The target was a DUF1569 domain-containing protein from Belliella.

Target sequence: MGKSIYSKGAIEEISTRMNGLQADQISLWGSMNPTEMLVHCNLANAAILASSKATQSPSMKQRFYKFIFFHVKKDFPKGARGAKRFDVKGKVDEKTFEEEKSKFLHLLNKFRDLDRKLEAQHPIFGALSHNYWGKFVWKHLDHHLKQFGL

Starting sequence of the 64-residue minibinder: ESLKEFFSFFFSSSSPEDLREIVEFFGLSKEELVRLYRIFYDLTGGSGFPYSLEEFLELWEERR

This is the structural model for those sequences.
């Protein structure tokens, strides 16, 4: 089982790593600049935090994808073609870096004090339990921090 | 035992192309495929898994 955003010290770890991000930093892979990465993460985390409980069981294909992603694959796939609704390349004003960094940290801290379980549907994996969402969030943020050598 | 039943059924009903799509989606390395084989062989109880290791790896040796 992988690390979770709910784990002791996980939010603090992500915060410390994110604070090292510089606005003019060059990614190790992919094409996003730091501000685009922040906006991407903020859109994803805001959507997760605002999500409603899934109403359908995962399909067999979704259950298989979930198994591989959470129990086999060590890292988030590099250059992932994830949800296109969060693809912000070329759509972000780099001057908003400090604002988006503050927003990132604000949204991150919301995972500490959730008022309900996260049980929403993921497009690839279908319905995820509260614990699986915690692992997804950590893995996603860890991936983008690693993308910038953090 | 529900994981055993799930994976035994999944592999008996899935086409090689479905499996290849998953490998491509995750970008699985050869080392990850070997680990995946061992996991599925154990989960299906061996007799429920239709591939030898060599056959399993050959499913993903077709380069794109």
């Amino acid at each position: 089982m992988g690390k979770s955003i709910y784990s002791k010290g996980a939010i603090e770890e992500i915060s410390t790593r994110m604070n090292g991000l510089q606005a003019d930093q060059i990614s190790l892979w992919g094409s996003m600049n730091p501000t685009e990465m922040l906006v991407h993460c903020n859109l994803a985390n805001a959507a997760i935090l605002a999500s409603s409980k899934a109403t359908q069981s995962p399909s067999m294909k979704q259950r298989f994808y979930k198994f591989i992603f959470f129990h086999v694959k060590k890292d988030f796939p590099k250059g992932a073609r994830g949800a296109k609704r969060f693809d912000v390349k070329g759509k972000v004003d780099e001057k908003t870096f400090e604002e988006e960094k503050s927003k990132f940290l604000h949204l991150l801290n919301k995972f500490r004090d959730l008022d309900r379980k996260l049980e929403a549907q993921h497009p690839i994996f279908g319905a995820l339990s509260h614990n699986y969402w915690g692992k997804f969030v950590w893995k996603h943020l860890d991936h983008h921090l690693k993308q910038f050598g953090l | 035992e529900s994981l055993k039943e799930f994976f035994s059924f999944f592999f008996s009903s899935s086409s090689p192309e479905d499996l290849r799509e998953i490998v491509e989606f995750f970008g699985l390395s050869k080392e990850e495929l070997v680990r995946l084989y061992r996991i599925f062989y154990d989960l299906t109880g061996g007799s429920g898994f239709p591939y030898s290791l060599e056959e399993f790896l050959e499913l993903w040796e077709e380069r794109r």

All structures and changes in binding reported here were predicted by computation, and none was measured.

Round 1 combined Phe7→Leu in helix 1 of the binder, Ile22→Thr in helix 2 and Gly27→Glu in the following loop. In the starting design, the initial reference, Phe7 lay against target Phe64 and Phe67, Ile22 against target Phe64 and Tyr65, and Gly27 grazed target Lys73. With these mutations introduced, predicted affinity rose, and the variant became the reference. Leu7 and Thr22 kept the same partners, while Glu27 hydrogen-bonded through its backbone to target Lys73 and also bonded to the backbone of target Lys78 and Gly79. Binder Leu3 and Leu36 gained contact with target Phe67, and binder Phe40 lost both target phenylalanines. The new hydrogen bonds may have anchored the loop, although no mutation was tested separately.

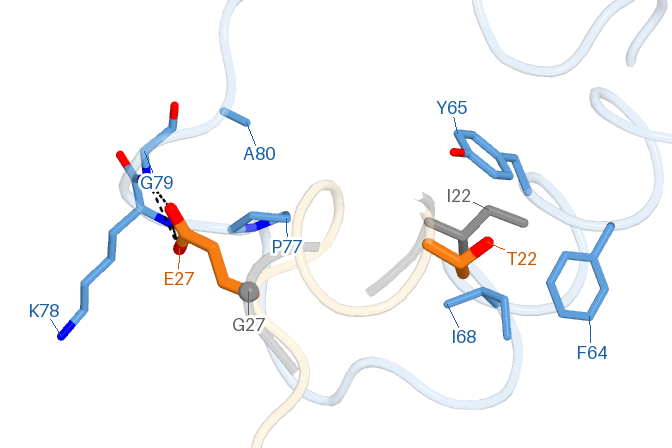
Ile22→Thr and Gly27→Glu, with old side chains in gray, new ones in orange, and target residues including Phe64, Tyr65, Lys78 and Gly79 in blue. Only one of the repeated predictions is pictured each time, with dashes for its possible hydrogen bonds; the discussion ignores those that don't recur across predictions.

Round 2 tested Thr22→Met, at a position resting on target Phe64 and Tyr65. For this variant, computed affinity stayed about level with the reference, which was retained. Methionine met the same two rings, suggesting that a longer nonpolar side chain fitted but added little.

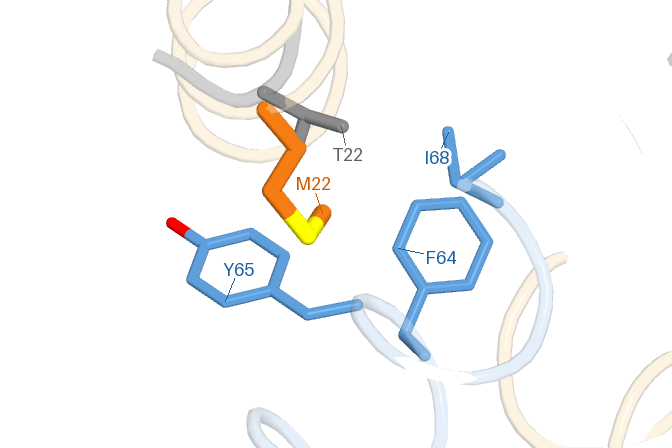
Thr22→Met beside target Phe64, Tyr65 and Ile68.

Round 3 introduced Phe10→Val, Phe25→Met and Glu32→Met, in helices 1, 2 and 3 respectively. Phe10 had contacted target Met60 and Phe64, and Phe25 target Tyr65 and Ile124. Glu32 had lain against target Lys73, forming a salt bridge with it and a hydrogen bond to the backbone of target Lys74. The variant was expected to bind far less tightly than the reference and was dropped. It could not be placed reliably on the target. Removing two aromatic rings and a charge pair was plausibly costly, but their shares could not be separated.

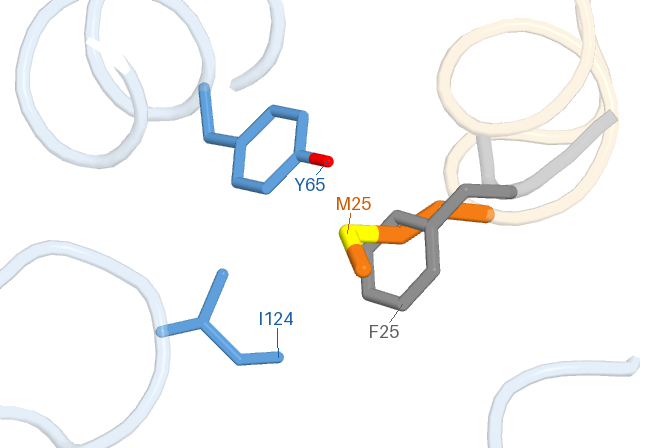
Phe25→Met beside target Tyr65 and Ile124.

Round 4 made the mutation Leu36→Phe in helix 3, where leucine touched target Phe67, Ile68 and Val72. The prediction was that the variant bound about as well, so the reference stood. The ring kept those contacts and reached target Phe64, while binder Leu7 lost its own contact with Phe64. One interaction may simply have replaced another.

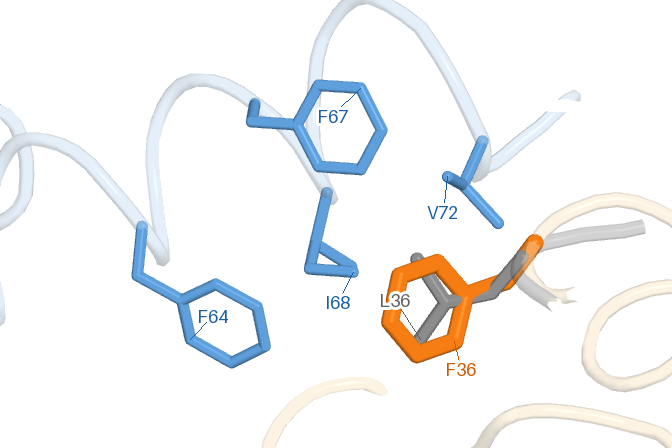
Leu36→Phe with target Phe64, Phe67, Ile68 and Val72.

Round 5 combined Ser2→Val, Arg35→Gly and Leu36→Phe. Ser2, in the N-terminal loop, had only brushed target Arg63. Arg35, in helix 3, had rested on target Val72 and hydrogen-bonded to its backbone, and Leu36 had touched target Phe67, Ile68 and Val72. The modelling pointed to a loss in affinity, and the variant was set aside without a dependable binding pose. Glycine could not supply the arginine's side-chain contacts and may have destabilized the helix, but the change at position 2 could also have contributed.

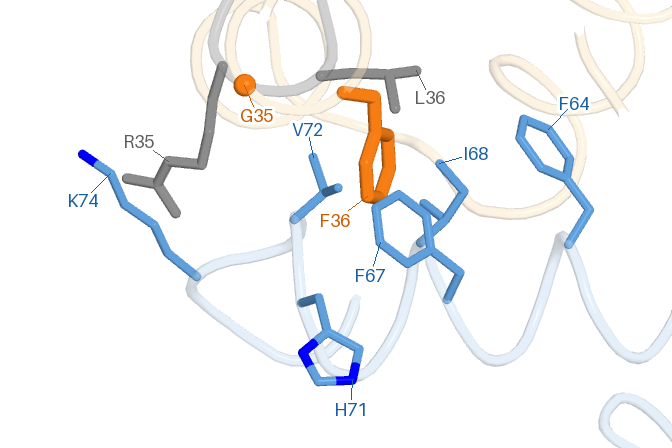
Leu36→Phe and Arg35→Gly laid onto the earlier design's pose, with target Phe64, Phe67, Ile68, His71, Val72 and Lys74.

Round 6 examined Ser2→Ala, replacing the serine that marginally contacted target Arg63. Versus the reference, the variant was predicted to bind worse, and it was not kept. Its placement was uncertain, and so slight an original contact did not explain the loss. Serine often caps the start of a helix, which offered one possible reason.

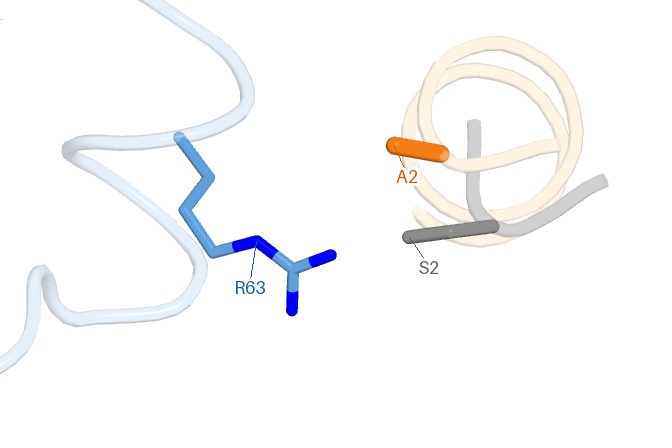
Ser2→Ala laid onto the earlier design's pose, near target Arg63.

Round 7 tested Glu31→Asp, at a helix 3 position with no persistent target contact. With this mutation introduced, modelled affinity held steady, and the reference was unchanged. Aspartate likewise found no stable partner, consistent with a charge-preserving change outside the interface.

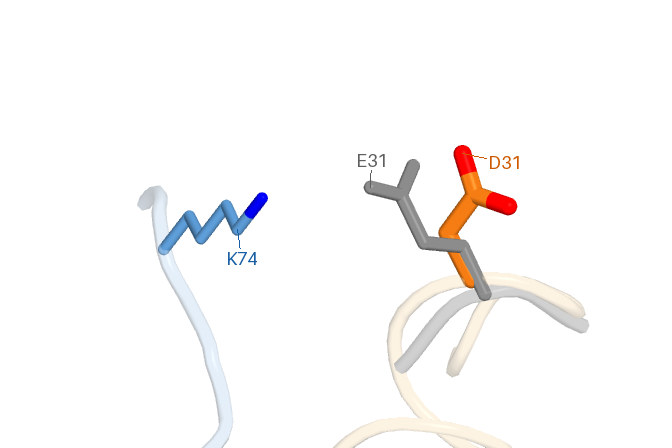
Glu31→Asp with target Lys74.

Round 8 paired Leu7→Trp with Phe25→Trp. Leu7 had sat against target Phe64 and Phe67, and Phe25 against target Tyr65 and Ile124. For this variant, predicted affinity fell relative to the reference, and neither mutation was adopted. No reliable pose emerged. One or both indole rings may have been too bulky for the space available.

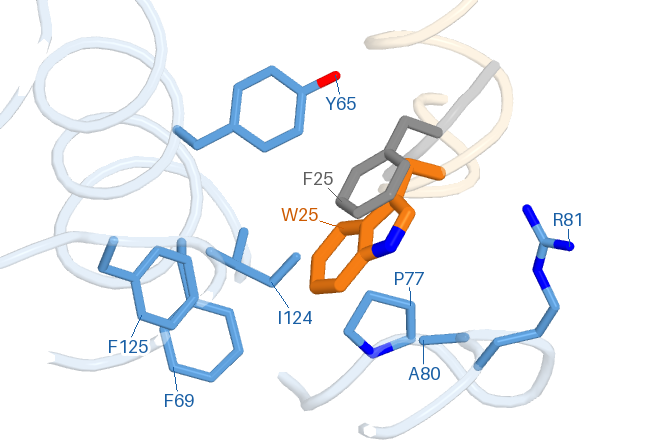
Phe25→Trp among target residues including Tyr65, Phe69, Ile124 and Phe125.

Round 9 applied Phe25→Ile to the helix 2 residue that contacted target Tyr65 and Ile124. The variant was expected to bind less tightly than the reference and was discarded. Its contacts could not be assigned with confidence. Hydrophobicity alone appeared insufficient here, perhaps because a branched aliphatic side chain could not reproduce the fit of a flat ring against the tyrosine.

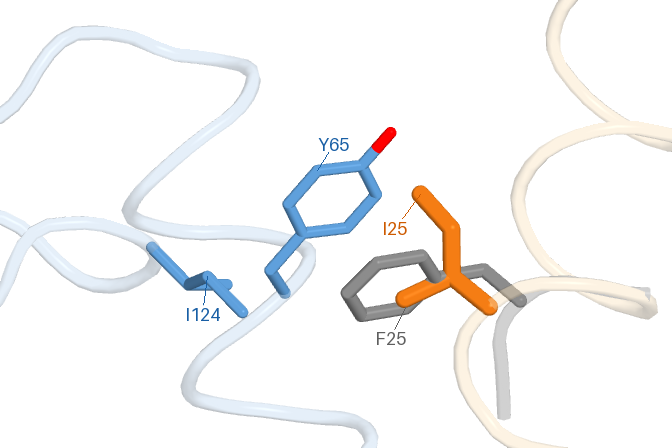
Phe25→Ile beside target Tyr65 and Ile124.

Round 10 tested Phe25→Trp alone, again altering the contact with target Tyr65 and Ile124. The computed result was weaker binding, and the reference was retained. Although the complex was poorly defined, the outcome suggested that the size and shape of the ring mattered, and that this mutation could have accounted for the loss in round 8.

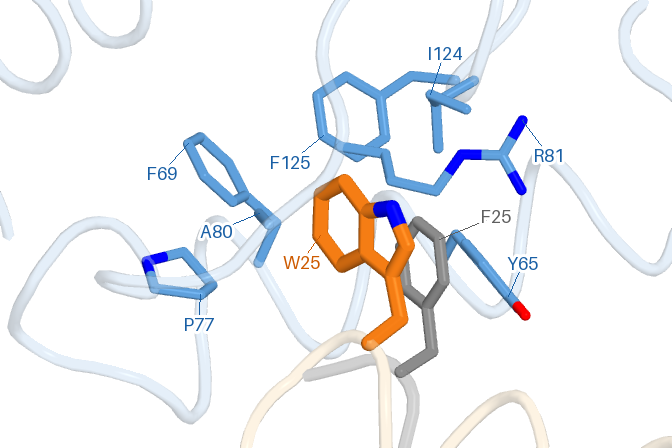
Phe25→Trp with target Tyr65, Phe69, Pro77, Ala80, Arg81, Ile124 and Phe125.

Round 11 introduced Thr22→Asn where threonine lay against target Phe64 and Tyr65. The prediction indicated a large loss in affinity, and the mutation was rejected. No trustworthy arrangement of the complex was obtained. Because isoleucine, threonine and methionine had all been accommodated, the position probably needed some nonpolar surface facing the two rings, which the asparagine amide did not offer.

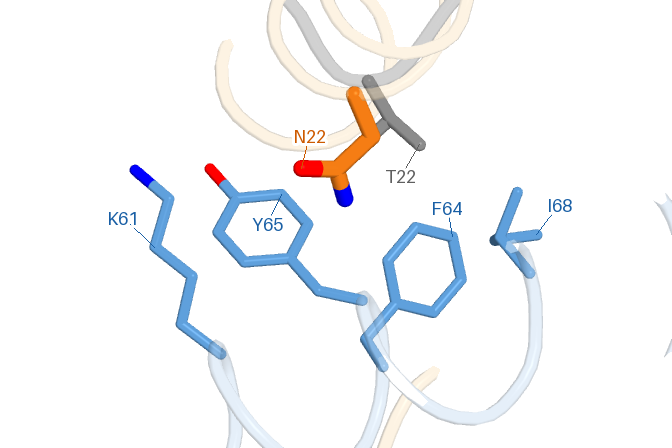
Thr22→Asn with target Lys61, Phe64, Tyr65 and Ile68.

Round 12 tested Glu32→Leu. The glutamate had packed against target Lys73, paired with its charge and hydrogen-bonded to the backbone of target Lys74. Versus the reference, the variant was modelled as binding worse and was not carried forward. Its pose remained unresolved, but leucine could make neither polar interaction, so an acidic group seemed better suited to this lysine-rich target loop.

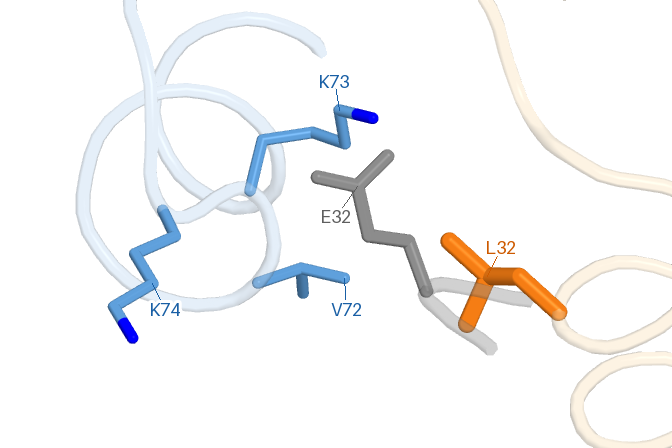
Glu32→Leu beside target Val72, Lys73 and Lys74.

Round 13 made the mutation Phe10→Tyr in helix 1, where the ring touched target Met60 and Phe64. With tyrosine introduced, predicted affinity rose, and the variant became the reference. Tyr10 retained both partners, and a salt bridge appeared between binder Glu1 and target Arg63. The added hydroxyl had no identified hydrogen bond to the target, so the benefit may have been indirect, through a small adjustment of helix 1.

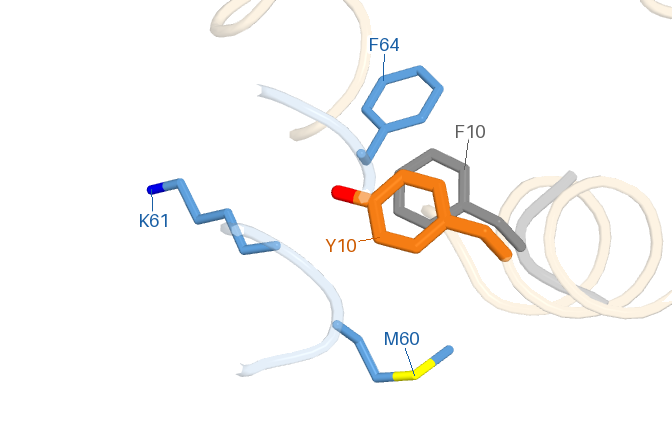
Phe10→Tyr with target Met60, Lys61 and Phe64.

Round 14 examined Leu33→Met, at a helix 3 residue that made no consistent contact with the target. For this variant, computed affinity stayed level, and the reference remained in place. Methionine did not engage the target either, and the exchange of similar nonpolar side chains was apparently tolerated.

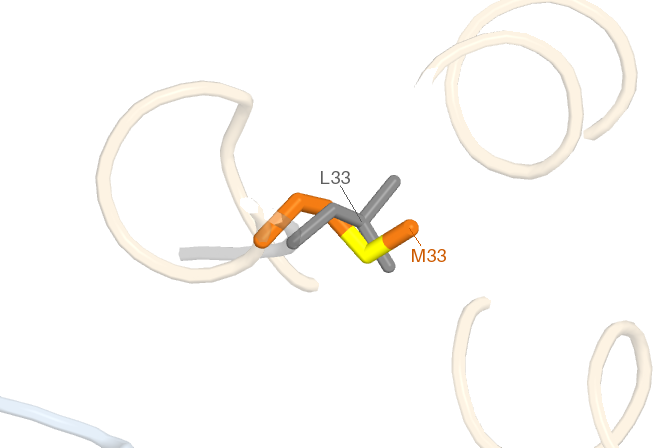
Leu33→Met, with no target residue near enough to be drawn.

Round 15 combined Phe11→Met in helix 1 with Glu32→Asp. Phe11 had touched target Phe64, while Glu32 had both packed against target Lys73 and formed a salt bridge with it. The variant was expected to bind more tightly than the reference and replaced it. Met11 had no stable target contact, and Asp32 kept only the salt bridge. Binder Tyr10 gained contact with target Lys61, and binder Arg35 moved its hydrogen bond from the backbone of target His71, its partner at that stage, to that of Val72, approaching the like charge of target Lys74. The shorter acid may have let helix 3 settle differently, but neither mutation could be credited alone.

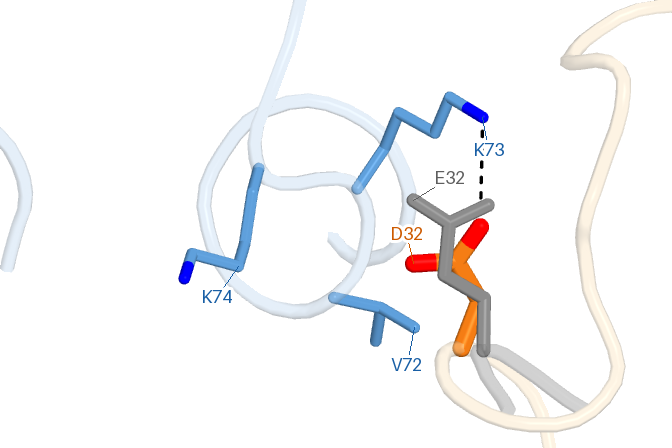
Glu32→Asp beside target Val72, Lys73 and Lys74.

Round 16 paired Phe6→Leu in helix 1 with Phe25→Met. Phe6 had covered target Met60, Arg63 and Phe64, and Phe25 target Tyr65 and Ile124. The prediction was for much weaker binding, and the pair was dropped. Leu6 kept the same partners, but Met25 no longer reached Ile124. Binder Glu1 also lost its salt bridge to target Arg63, binder Tyr10 its contact with target Met60, and binder Phe26 its backbone hydrogen bond to target Lys73. Earlier rounds made position 25 a likely contributor, without excluding an effect of Leu6.

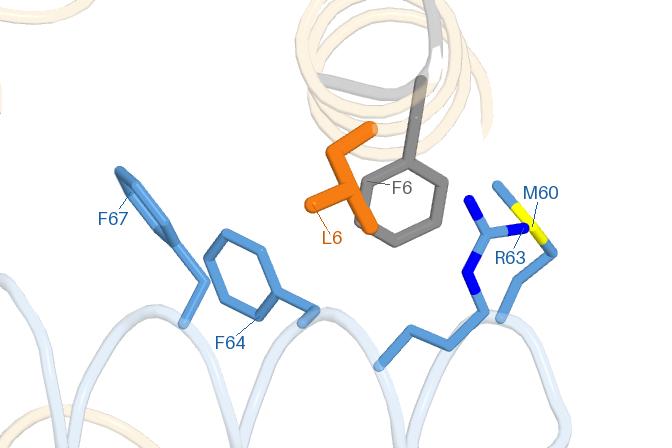
Phe6→Leu with target Met60, Arg63, Phe64 and Phe67.

Round 17 introduced Glu21→Thr and Phe25→Trp, both in helix 2. Glu21 had formed a salt bridge with target Lys61, and Phe25 had spanned target Tyr65 and Ile124. The modelling pointed to a large loss in affinity, so the reference stood. Thr21 only grazed Tyr65, and Trp25 held Ile124 but not Tyr65. The salt bridge from binder Glu1 and the backbone hydrogen bond from binder Phe26 were again lost. A poorly fitting tryptophan may have displaced the binder, with an unknown contribution from Thr21.

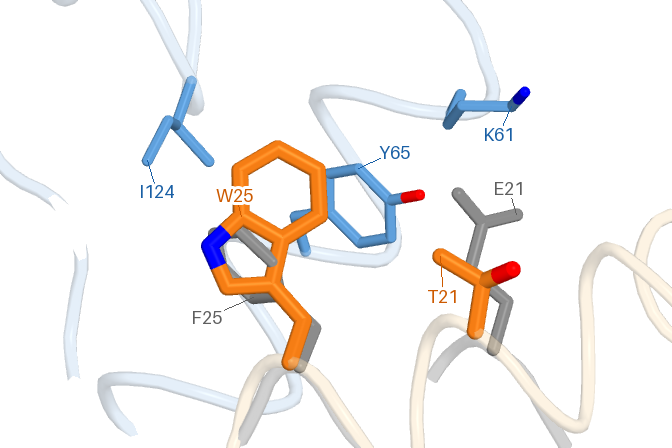
Phe25→Trp and Glu21→Thr with target Lys61, Tyr65 and Ile124.

Round 18 tested Glu21→Asp, shortening the acid paired with target Lys61. Versus the reference, the variant was predicted to bind about equally well and was not adopted. Asp21 lacked the salt bridge and made only marginal contact with target Tyr65, while binder Thr22 lost contact with target Phe64. The bridge therefore seemed to contribute little, as is common for charge pairs exposed to water.

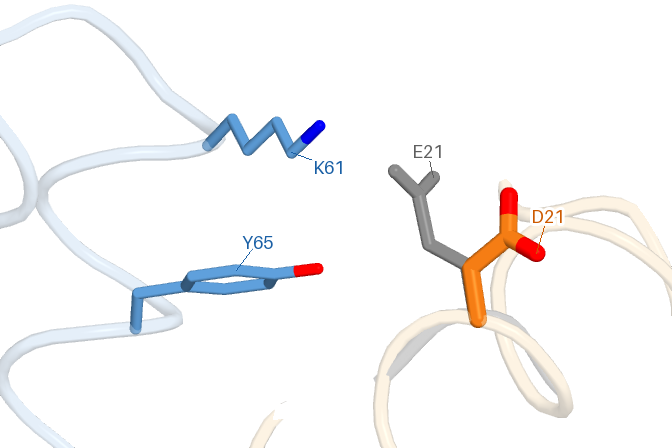
Glu21→Asp beside target Lys61 and Tyr65.

Round 19 returned to Leu36→Phe, with the leucine still against target Phe67, Ile68 and Val72. With this mutation introduced, computed affinity rose, and the variant became the reference. Phe36 again added target Phe64 to those partners, but binder Leu7 now kept its own contact with that residue, unlike in round 4. Binder Leu28 gained contact with target Lys73, and binder Tyr10 lost target Lys61. The intervening mutations at binder positions 10, 11 and 32 may have allowed Leu7 and Phe36 to share Phe64.

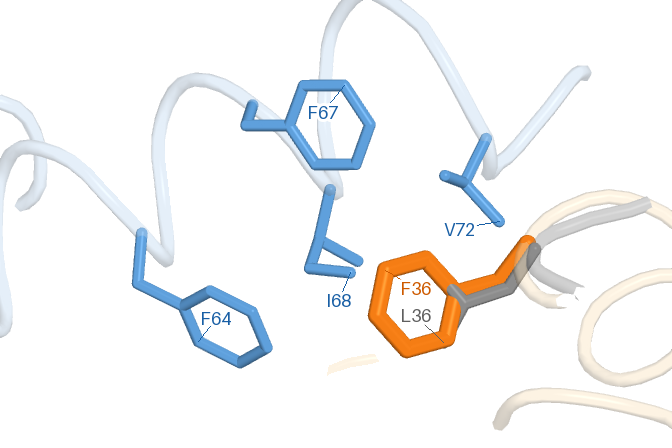
Leu36→Phe among target Phe64, Phe67, Ile68 and Val72.

The round 19 variant was the best design overall and was predicted to bind far better than the start, with a confidently modelled interface. It carried Phe7→Leu, Phe10→Tyr, Phe11→Met, Ile22→Thr, Gly27→Glu, Glu32→Asp and Leu36→Phe.

Final sequence: ESLKEFLSFYMSSSSPEDLRETVEFFELSKEDLVRFYRIFYDLTGGSGFPYSLEEFLELWEERR

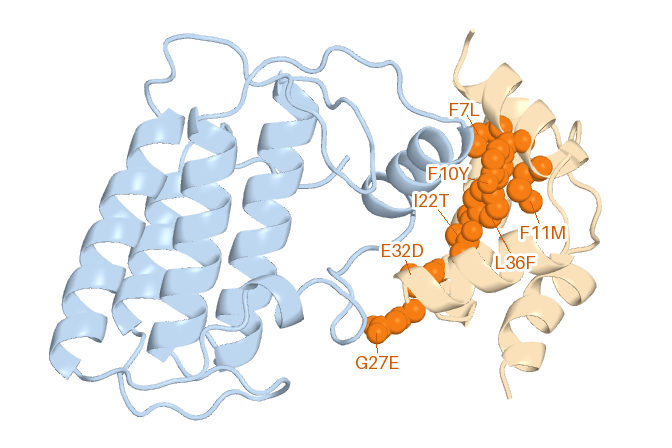
The whole final complex, with the target in pale blue, the binder in pale orange and side chains that differ from the start as orange spheres.

Overall, the predictions favored a binder that covered the target's helical patch of Met60, Phe64, Tyr65, Phe67, Ile68, Phe69 and Val72 with largely nonpolar side chains. On the binder, these were Leu3, Phe6, Leu7, Phe9, Tyr10 and Met11 in helix 1, Thr22, Phe25 and Phe26 in helix 2, and Phe36 and Ile39 in helix 3. Position 25 did best with phenylalanine, which reached both target Tyr65 and Ile124. Position 22 accepted threonine or methionine, position 10 favored tyrosine over phenylalanine, and phenylalanine at position 36 helped only after other residues had changed.

Along the target loop from Lys73 to Gly79, the favored designs used polar contacts, with an acid at binder position 32 facing Lys73 and binder Glu27 hydrogen-bonding to the target backbone. Conservative changes at binder positions 21, 31 and 33 made little predicted difference. The predictions argued against replacing the binder's Phe25 or Ser2, placing asparagine at position 22 or making position 32 nonpolar. Glycine at position 35 was also suspect, although it was tested only in combination.